Client: The target is a bacterial nuclear transport factor 2 family protein: MPENNNPNEIQILKALSAAWDQTLASNDAEAIDRFMADDWAIVSEHGAMTKEKFLAMVASGDLTHETFKGEIISVRQYGEVAVLSGRVKNNGHYKSQPFSSDEWTTDVFVKRNGTWLCVHSHITAVKPA

The starting nanobody, numbered sequentially along its chain, is: EVQLVESGGGLVQPGGSLRLSCAASGFTSKVYLDSWVRQAPGKGLEWVSYITYNGIHINYADSVKGRFTISRDNSKNTLYLQMNSLRAEDTASYYCARLVLSDGLEFVWGQGTLVTVSS

Predicted complex (target, then binder):
């Protein structure tokens, strides 16, 4: 292997995002947690939600995903901060009610102690054509 | 000791095929993703393909879509890259890289295997 060589940060961030999608579809709150900074929050049309609240919903089974498939549109790096724009199609259940979503996403990652963690997510529903 | 060992590289003519293997051993930590990364002579690293541990998410670089297929055989603890319709620009050292949880999330790298595509 090349010594001290890693893929460029863009490709690392894409791989981390794909692995995180895998954990979201697994409904494993501990695995999901590993990709998120302690201060992560998500903003959507329903307002803001903290990491603690989000993971509690996953752990209790109040929120589940059967599929969660993201596609990265762009990755922009600004030093130790990166902005990932994408589109996610998912389905699952919220308090036993089925949902299906198609969303534009923005995820902000920060490199802390050599590791990229997501600190913030924003989602906007994709409008039907 | 964790270890990833690539094999299957070699000299091949344009249009030919090769199958790369990456044998994994010694891993006790949670594995999230396996990948192939290549480095052409005098160039930087290029992510060729990845597959998540559950097999649901598979991605390819645009330059290899339709020609390369990533797969994994859990019974042999081995990752594969089937490379078809090889071109001169595919000439590179090919590395497997595994995303694991140790102290934090990190990639573990193999030693690489050389693929040369030349007439």
């Amino acid at each position: 292997m090349p010594e001290n060589n890693n893929p460029n940060e863009i490709q690392i961030l894409k791989a981390l995002s794909a692995a995180w999608d895998q954990t979201l579809a697994s409904n494993d709150a501990e695995a999901i947690d590993r990709f998120m900074a302690d201060d992560w929050a998500i903003v959507s049309e329903h307002g803001a939600m903290t990491k603690e609240k989000f993971l509690a919903m996953v752990a209790s089974g109040d929120l589940t995903h059967e599929t969660f498939k993201g596609e990265i549109i762009s990755v922009r790096q600004y030093g130790e901060v990166a902005v990932l724009s994408g589109r996610v199609k998912n389905n699952g259940h919220y308090k036993s009610q089925p949902f299906s979503s198609d969303e534009w996403t923005t995820d902000v990652f920060v490199k802390r102690n050599g590791t990229w963690l997501c600190v913030h997510s924003h989602i906007t529903a994709v409008k039907p054509a | 000791e964790v270890q990833l060992v690539e094999s299957g590289g070699g000299l091949v003519q344009p249009g030919g095929s090769l199958r790369l293997s990456c044998a994994a051993s010694g891993f006790t930590s949670k594995v999230y993703l396996d990948s192939w990364v290549r480095q052409a002579p005098g160039k930087g690293l290029e992510w060729v393909s990845y597959i998540t541990y559950n097999g649901i998410h598979i991605n390819y670089a645009d330059s290899v879509k339709g020609r390369f297929t990533i797969s994994r055989d859990n019974s042999k603890n081995t990752l594969y890259l089937q490379m078809n319709s090889l071109r001169a620009e595919d000439t590179a050292s090919y590395y497997c890289a595994r995303l694991v949880l140790s102290d934090g999330l990190e990639f573990v790298w193999g030693q690489g295997t050389l693929v040369t595509v030349s007439s």

Consultant: Every structure and every verdict on binding here is a prediction from modeling, not a measurement.

Client: What about Y to L at position 50 with L to Y at position 99?

Consultant: The binder's Y50, in CDR2, rests on A15 and A18 of a target helix, while L99, in CDR3, meets target L16. This design ranks far lower and has no reliable pose. Losing a flat ring or crowding position 99 could each be responsible.

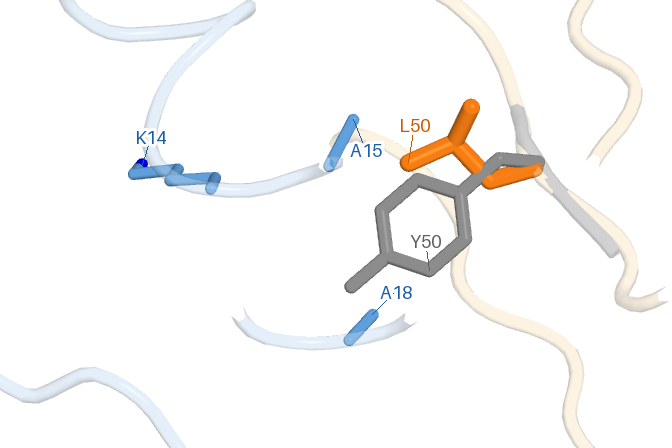
Y to L at position 50, overlaid on the earlier pose near target K14, A15 and A18, with the old side chain gray, the new one orange and target residues blue. Here and below, any dashes link polar atoms that lie close in one sampled model; the description keeps to bonds found in a majority of the models.

Client: And K to F at position 30 with F to H at position 107?

Consultant: K30, in CDR1, forms a salt bridge with D28 on a target loop, and F107, in CDR3, contacts target I12. The calculation strongly disfavors the pair, and the binder's placement is uncertain. Phenylalanine cannot supply the charge pairing, though the more polar histidine may also contribute.

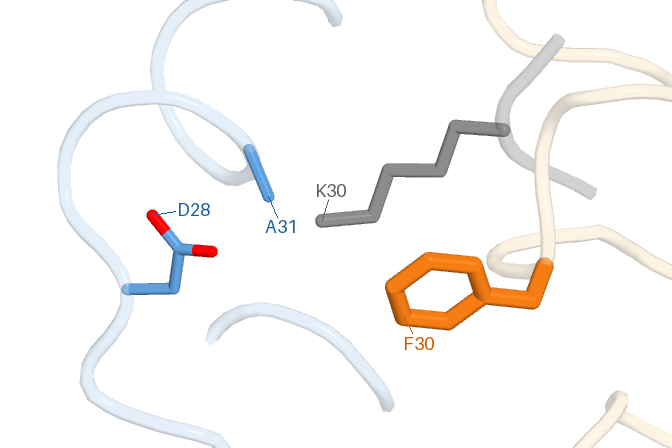
K to F at position 30, overlaid on the earlier pose near target D28 and A31.

Client: How about L to F at position 33 and L to Q at position 99?

Consultant: L33, in CDR1, touches target A15, and L99 touches the neighboring L16. Computed binding drops sharply, leaving no trustworthy pose. This nonpolar patch may suit neither a bulkier ring nor a polar amide.

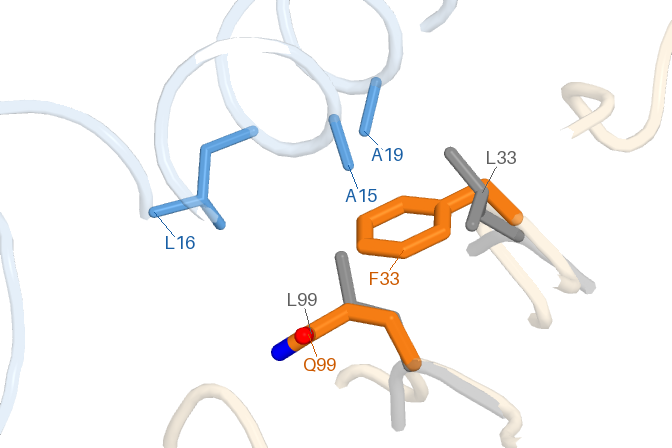
L to F at position 33 and L to Q at position 99, with target A15, L16 and A19.

Client: Y to F at position 50, with F to V at position 107?

Consultant: The original rings contact target A15 and A18, and target I12, respectively. The ranking is about unchanged, so the starting design stays. F50 lies against target K14, A15 and A18, V107 makes no consistent contact, and framework L45 loses target P7. The hydroxyl at 50 and the ring at 107 both seem dispensable here.

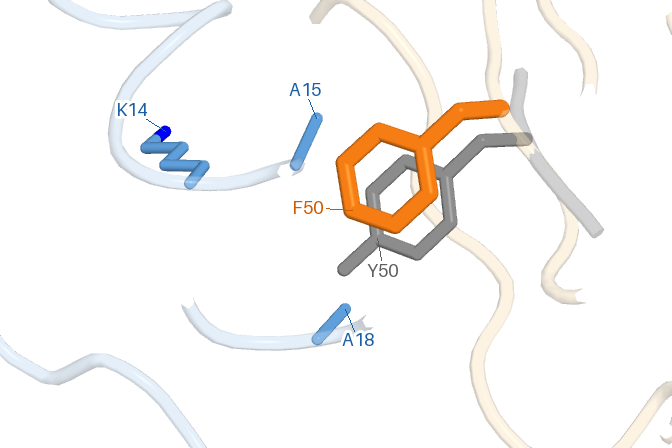
Y to F at position 50, with target K14, A15 and A18.

Client: What if it is Y to D at position 50 and F to Q at position 107?

Consultant: These replace the same two rings, over target A15, A18 and I12. The design is predicted to bind far worse, with no dependable pose. Burying a carboxylate against alanines is probably costly, although the glutamine's share is unknown.

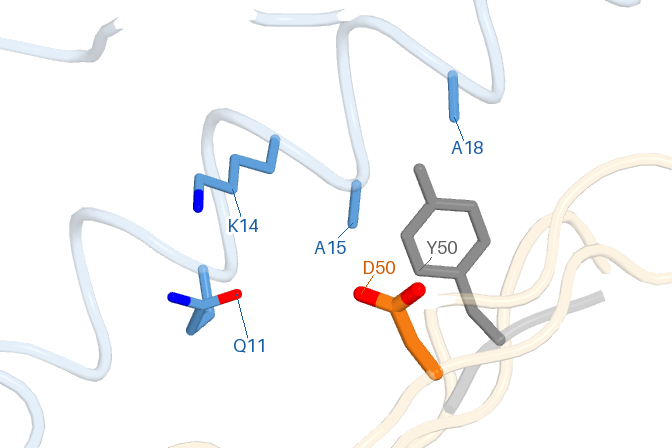
Y to D at position 50, with target Q11, K14, A15 and A18.

Client: Y to Q at position 50, alongside L to Y at position 99?

Consultant: Y50 covers target A15 and A18, and L99 meets target L16. Again the rank falls steeply and the pose is unresolved. Glutamine offers little flat, nonpolar surface, but both designs containing Y99 also lose the ring at 50, so the causes remain entangled.

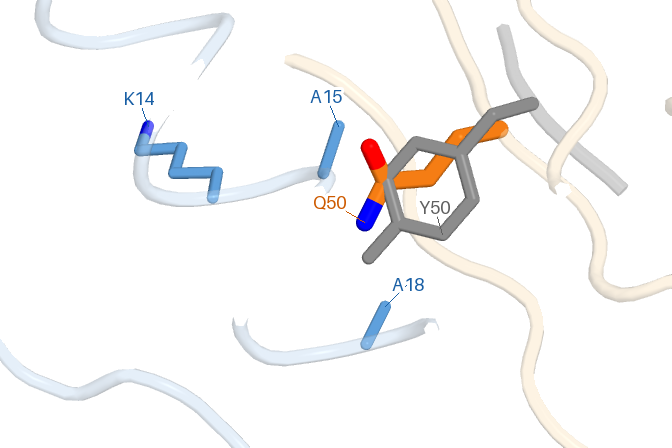
Y to Q at position 50, with target K14, A15 and A18.

Client: What happens with Y to L at position 32 and D to P at position 103?

Consultant: Y32, in CDR1, contacts target A19, T23 and F35, and makes a backbone hydrogen bond to target Q22. D103, in CDR3, has no stable contact. The calculation strongly favors this design, which becomes the best design so far. L32 keeps only the Q22 bond and the F35 contact, and P103 grazes target R34. Binder L101 gains target A31, while L45 loses target P7. Leucine may fit more comfortably, or proline may stiffen the loop, but neither can take sole credit.

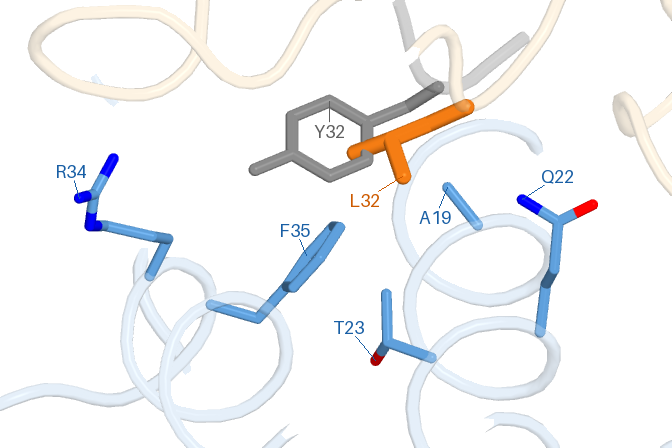
Y to L at position 32, with target A19, Q22, T23, R34 and F35.

Client: Building on that, S to G at position 102 and F to W at position 107?

Consultant: S102, in CDR3, only brushes target R34, and F107 now lacks a consistent contact. Computed binding goes up, so both substitutions join the best design so far. G102 makes a backbone hydrogen bond to target R34, and W107 lightly touches target A15. Glycine's flexibility may let the loop turn toward the arginine, though tryptophan could also help.

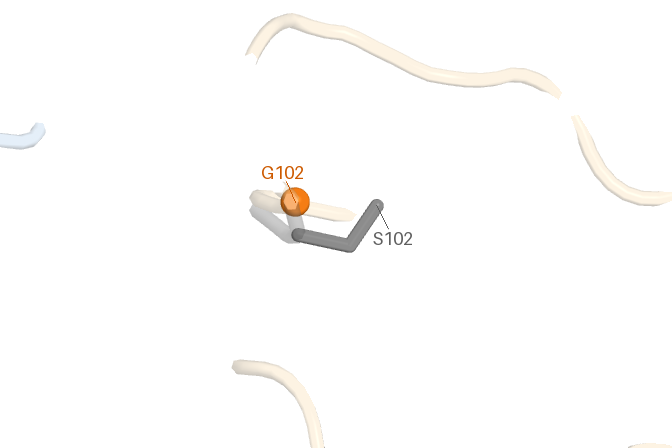
S to G at position 102, with no target residue close enough to be drawn.

Client: Y to L at position 50 with G to E at position 104?

Consultant: Y50 now lies across target K14, A15 and A18 and hydrogen-bonds to the K14 backbone. G104, in CDR3, skims target R34. This design ranks much lower. L50 retains only A15, and E104 still just skims R34, forming no salt bridge. Reduced coverage of the helix is a likely cause, although the glutamate may add a cost.

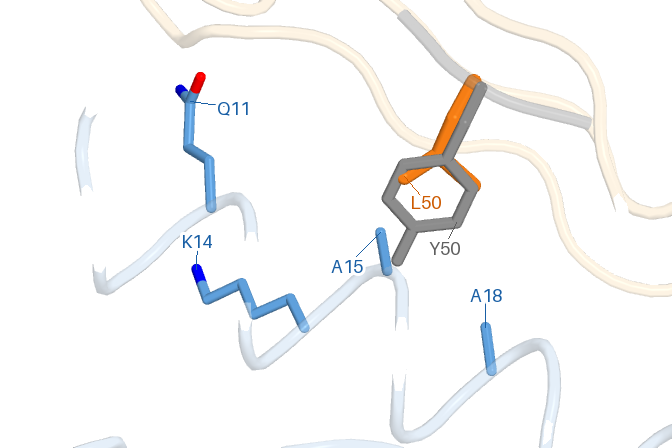
Y to L at position 50, with target Q11, K14, A15 and A18.

Client: And L to K at position 33 with W to E at position 107?

Consultant: L33 sits against target A15 and A19, and W107 is at the edge of A15. Predicted binding is far worse, and no credible pose emerges. Both substitutions bring charges toward alanines, which cannot compensate for the water those charges would shed.

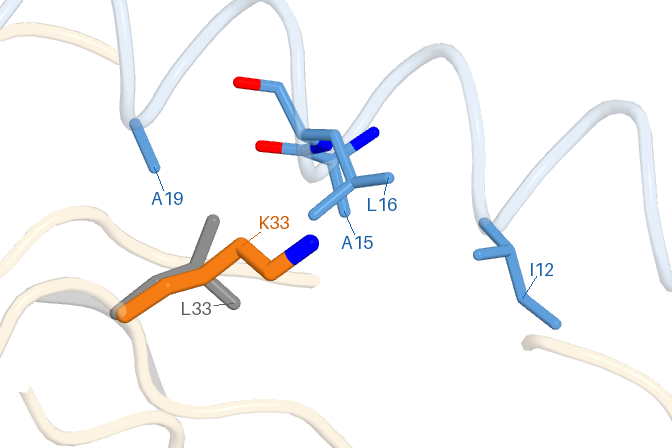
L to K at position 33, overlaid on the earlier pose near target I12, A15, L16 and A19.

Client: How does T to I at position 52 with P to Y at position 103 fare?

Consultant: T52, in CDR2, contacts target A18 and Q22, while P103 has a backbone hydrogen bond to target R34. The pair is heavily disfavored by the calculation. I52 adds target A19 and Y103 keeps the R34 bond, but binder residues L32, Y53 and N54 all lose their backbone bonds to Q22. The larger isoleucine may disturb that network, though losing proline could matter too.

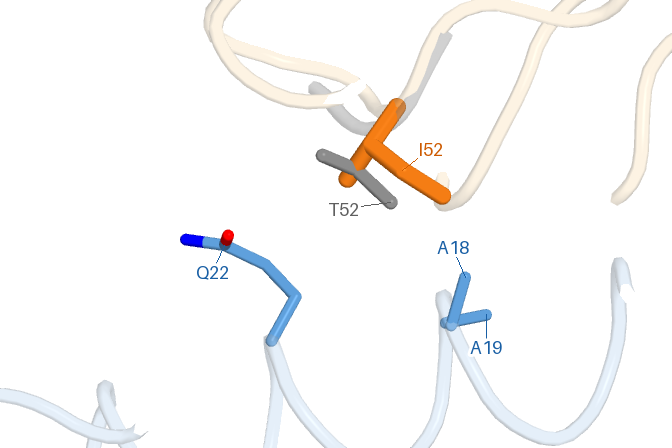
T to I at position 52, with target A18, A19 and Q22.

Client: I to L at position 56 and G to T at position 104?

Consultant: I56, in CDR2, leans on K69 of a target strand, and G104 is marginally in touch with target R34. Computed binding holds about level, so neither substitution is kept. L56 has no lasting contact, and T104 remains marginal. Both positions appear peripheral.

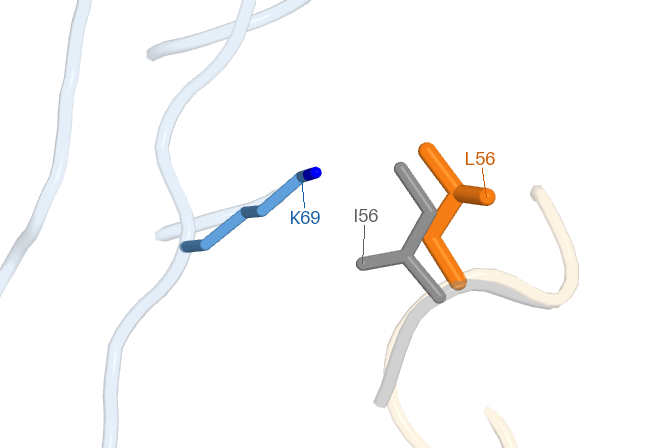
I to L at position 56, with target K69.

Client: Y to F at position 53, also with G to T at position 104?

Consultant: Y53, in CDR2, makes a backbone hydrogen bond to target Q22, and G104 grazes target R34. The design ranks about the same and is not adopted. Both contacts persist, as is reasonable when the bond at 53 does not use the hydroxyl.

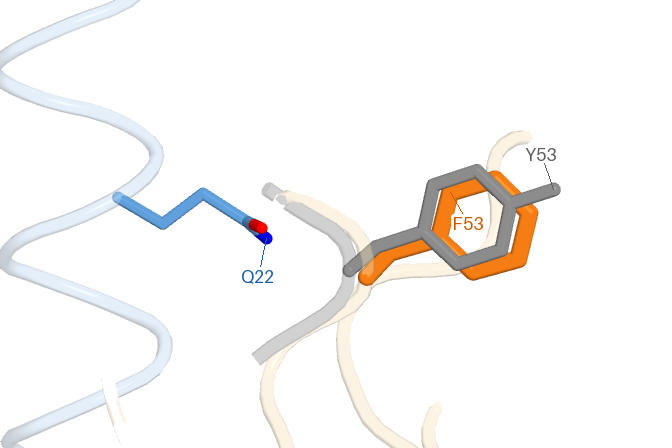
Y to F at position 53, with target Q22.

Client: What about combining Y to F at position 53 and I to L at position 56?

Consultant: Y53 bonds to target Q22, and I56 rests on target K69. The calculation shows no real preference, leaving the best design so far in place. F53 keeps its bond, and L56 here makes a backbone hydrogen bond to K69. These conservative substitutions seem tolerated without offering an advantage.

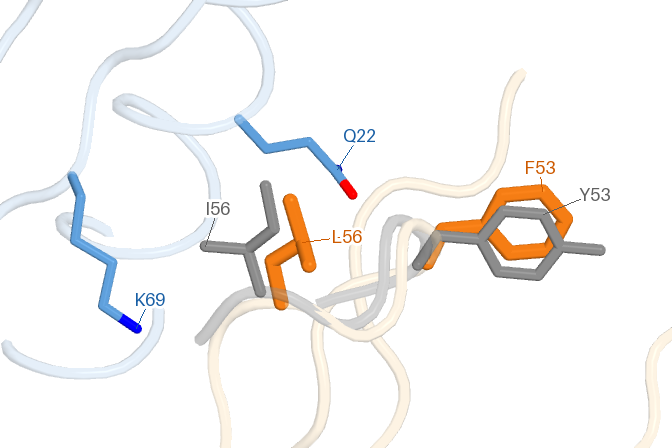
Y to F at position 53 and I to L at position 56, with target Q22 and K69.

Client: Y to T at position 50 and I to T at position 56?

Consultant: Y50 spans target K14, A15 and A18, bonding to the K14 backbone, and I56 meets target K69. Computed binding goes down steeply. T50 reaches only A15 and T56 loses its contact, although binder N54 gains a hydrogen bond to target Q22. Since an earlier design loses the K69 contact harmlessly, the missing ring is the likelier cause.

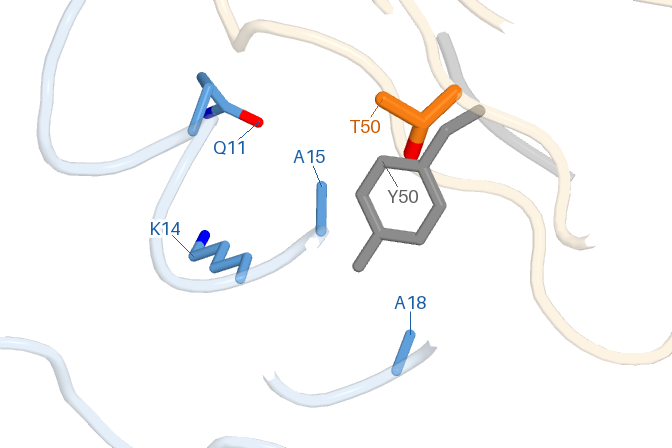
Y to T at position 50, with target Q11, K14, A15 and A18.

Client: Which design is best overall?

Consultant: The one carrying Y to L at position 32, S to G at position 102, D to P at position 103 and F to W at position 107. It ranks far higher than the start, with moderate confidence in its predicted interface.

Its sequence is: EVQLVESGGGLVQPGGSLRLSCAASGFTSKVLLDSWVRQAPGKGLEWVSYITYNGIHINYADSVKGRFTISRDNSKNTLYLQMNSLRAEDTASYYCARLVLGPGLEWVWGQGTLVTVSS

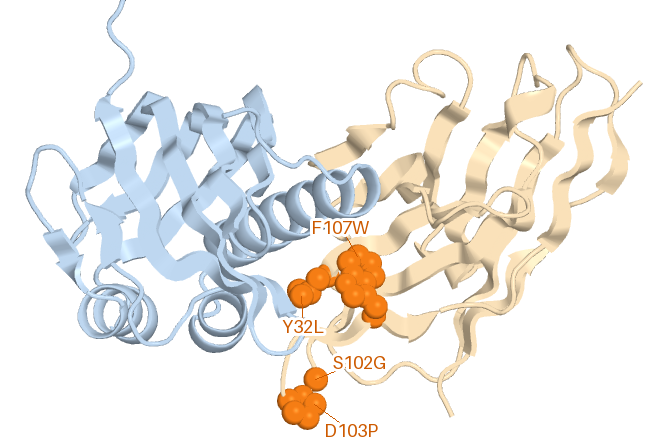
The final complex, with the target pale blue, the binder pale orange and side chains that differ from the start as orange spheres.

Client: So what does this target want from a binder?

Consultant: The predictions favor nonpolar cover for the target's alanine-rich helix, with an aromatic ring at binder position 50 and leucine at 33. They favor a small residue at 52, as in threonine, beside the backbone bonds from 32, 53 and 54 to target Q22, and lysine at 30 opposite target D28. Around target A31, R34 and F35, the favored arrangement has leucines at 32, 101 and 105, with G102 and P103 bonding to R34 through the backbone.

Positions 53, 56 and 104 tolerate modest changes. The calculation disfavors designs that lose the ring at 50, replace L99 with tyrosine or glutamine, put charged or polar side chains at 33 or 107, or disrupt the Q22 bonds. Because every substitution comes paired with another, these individual preferences remain inferences.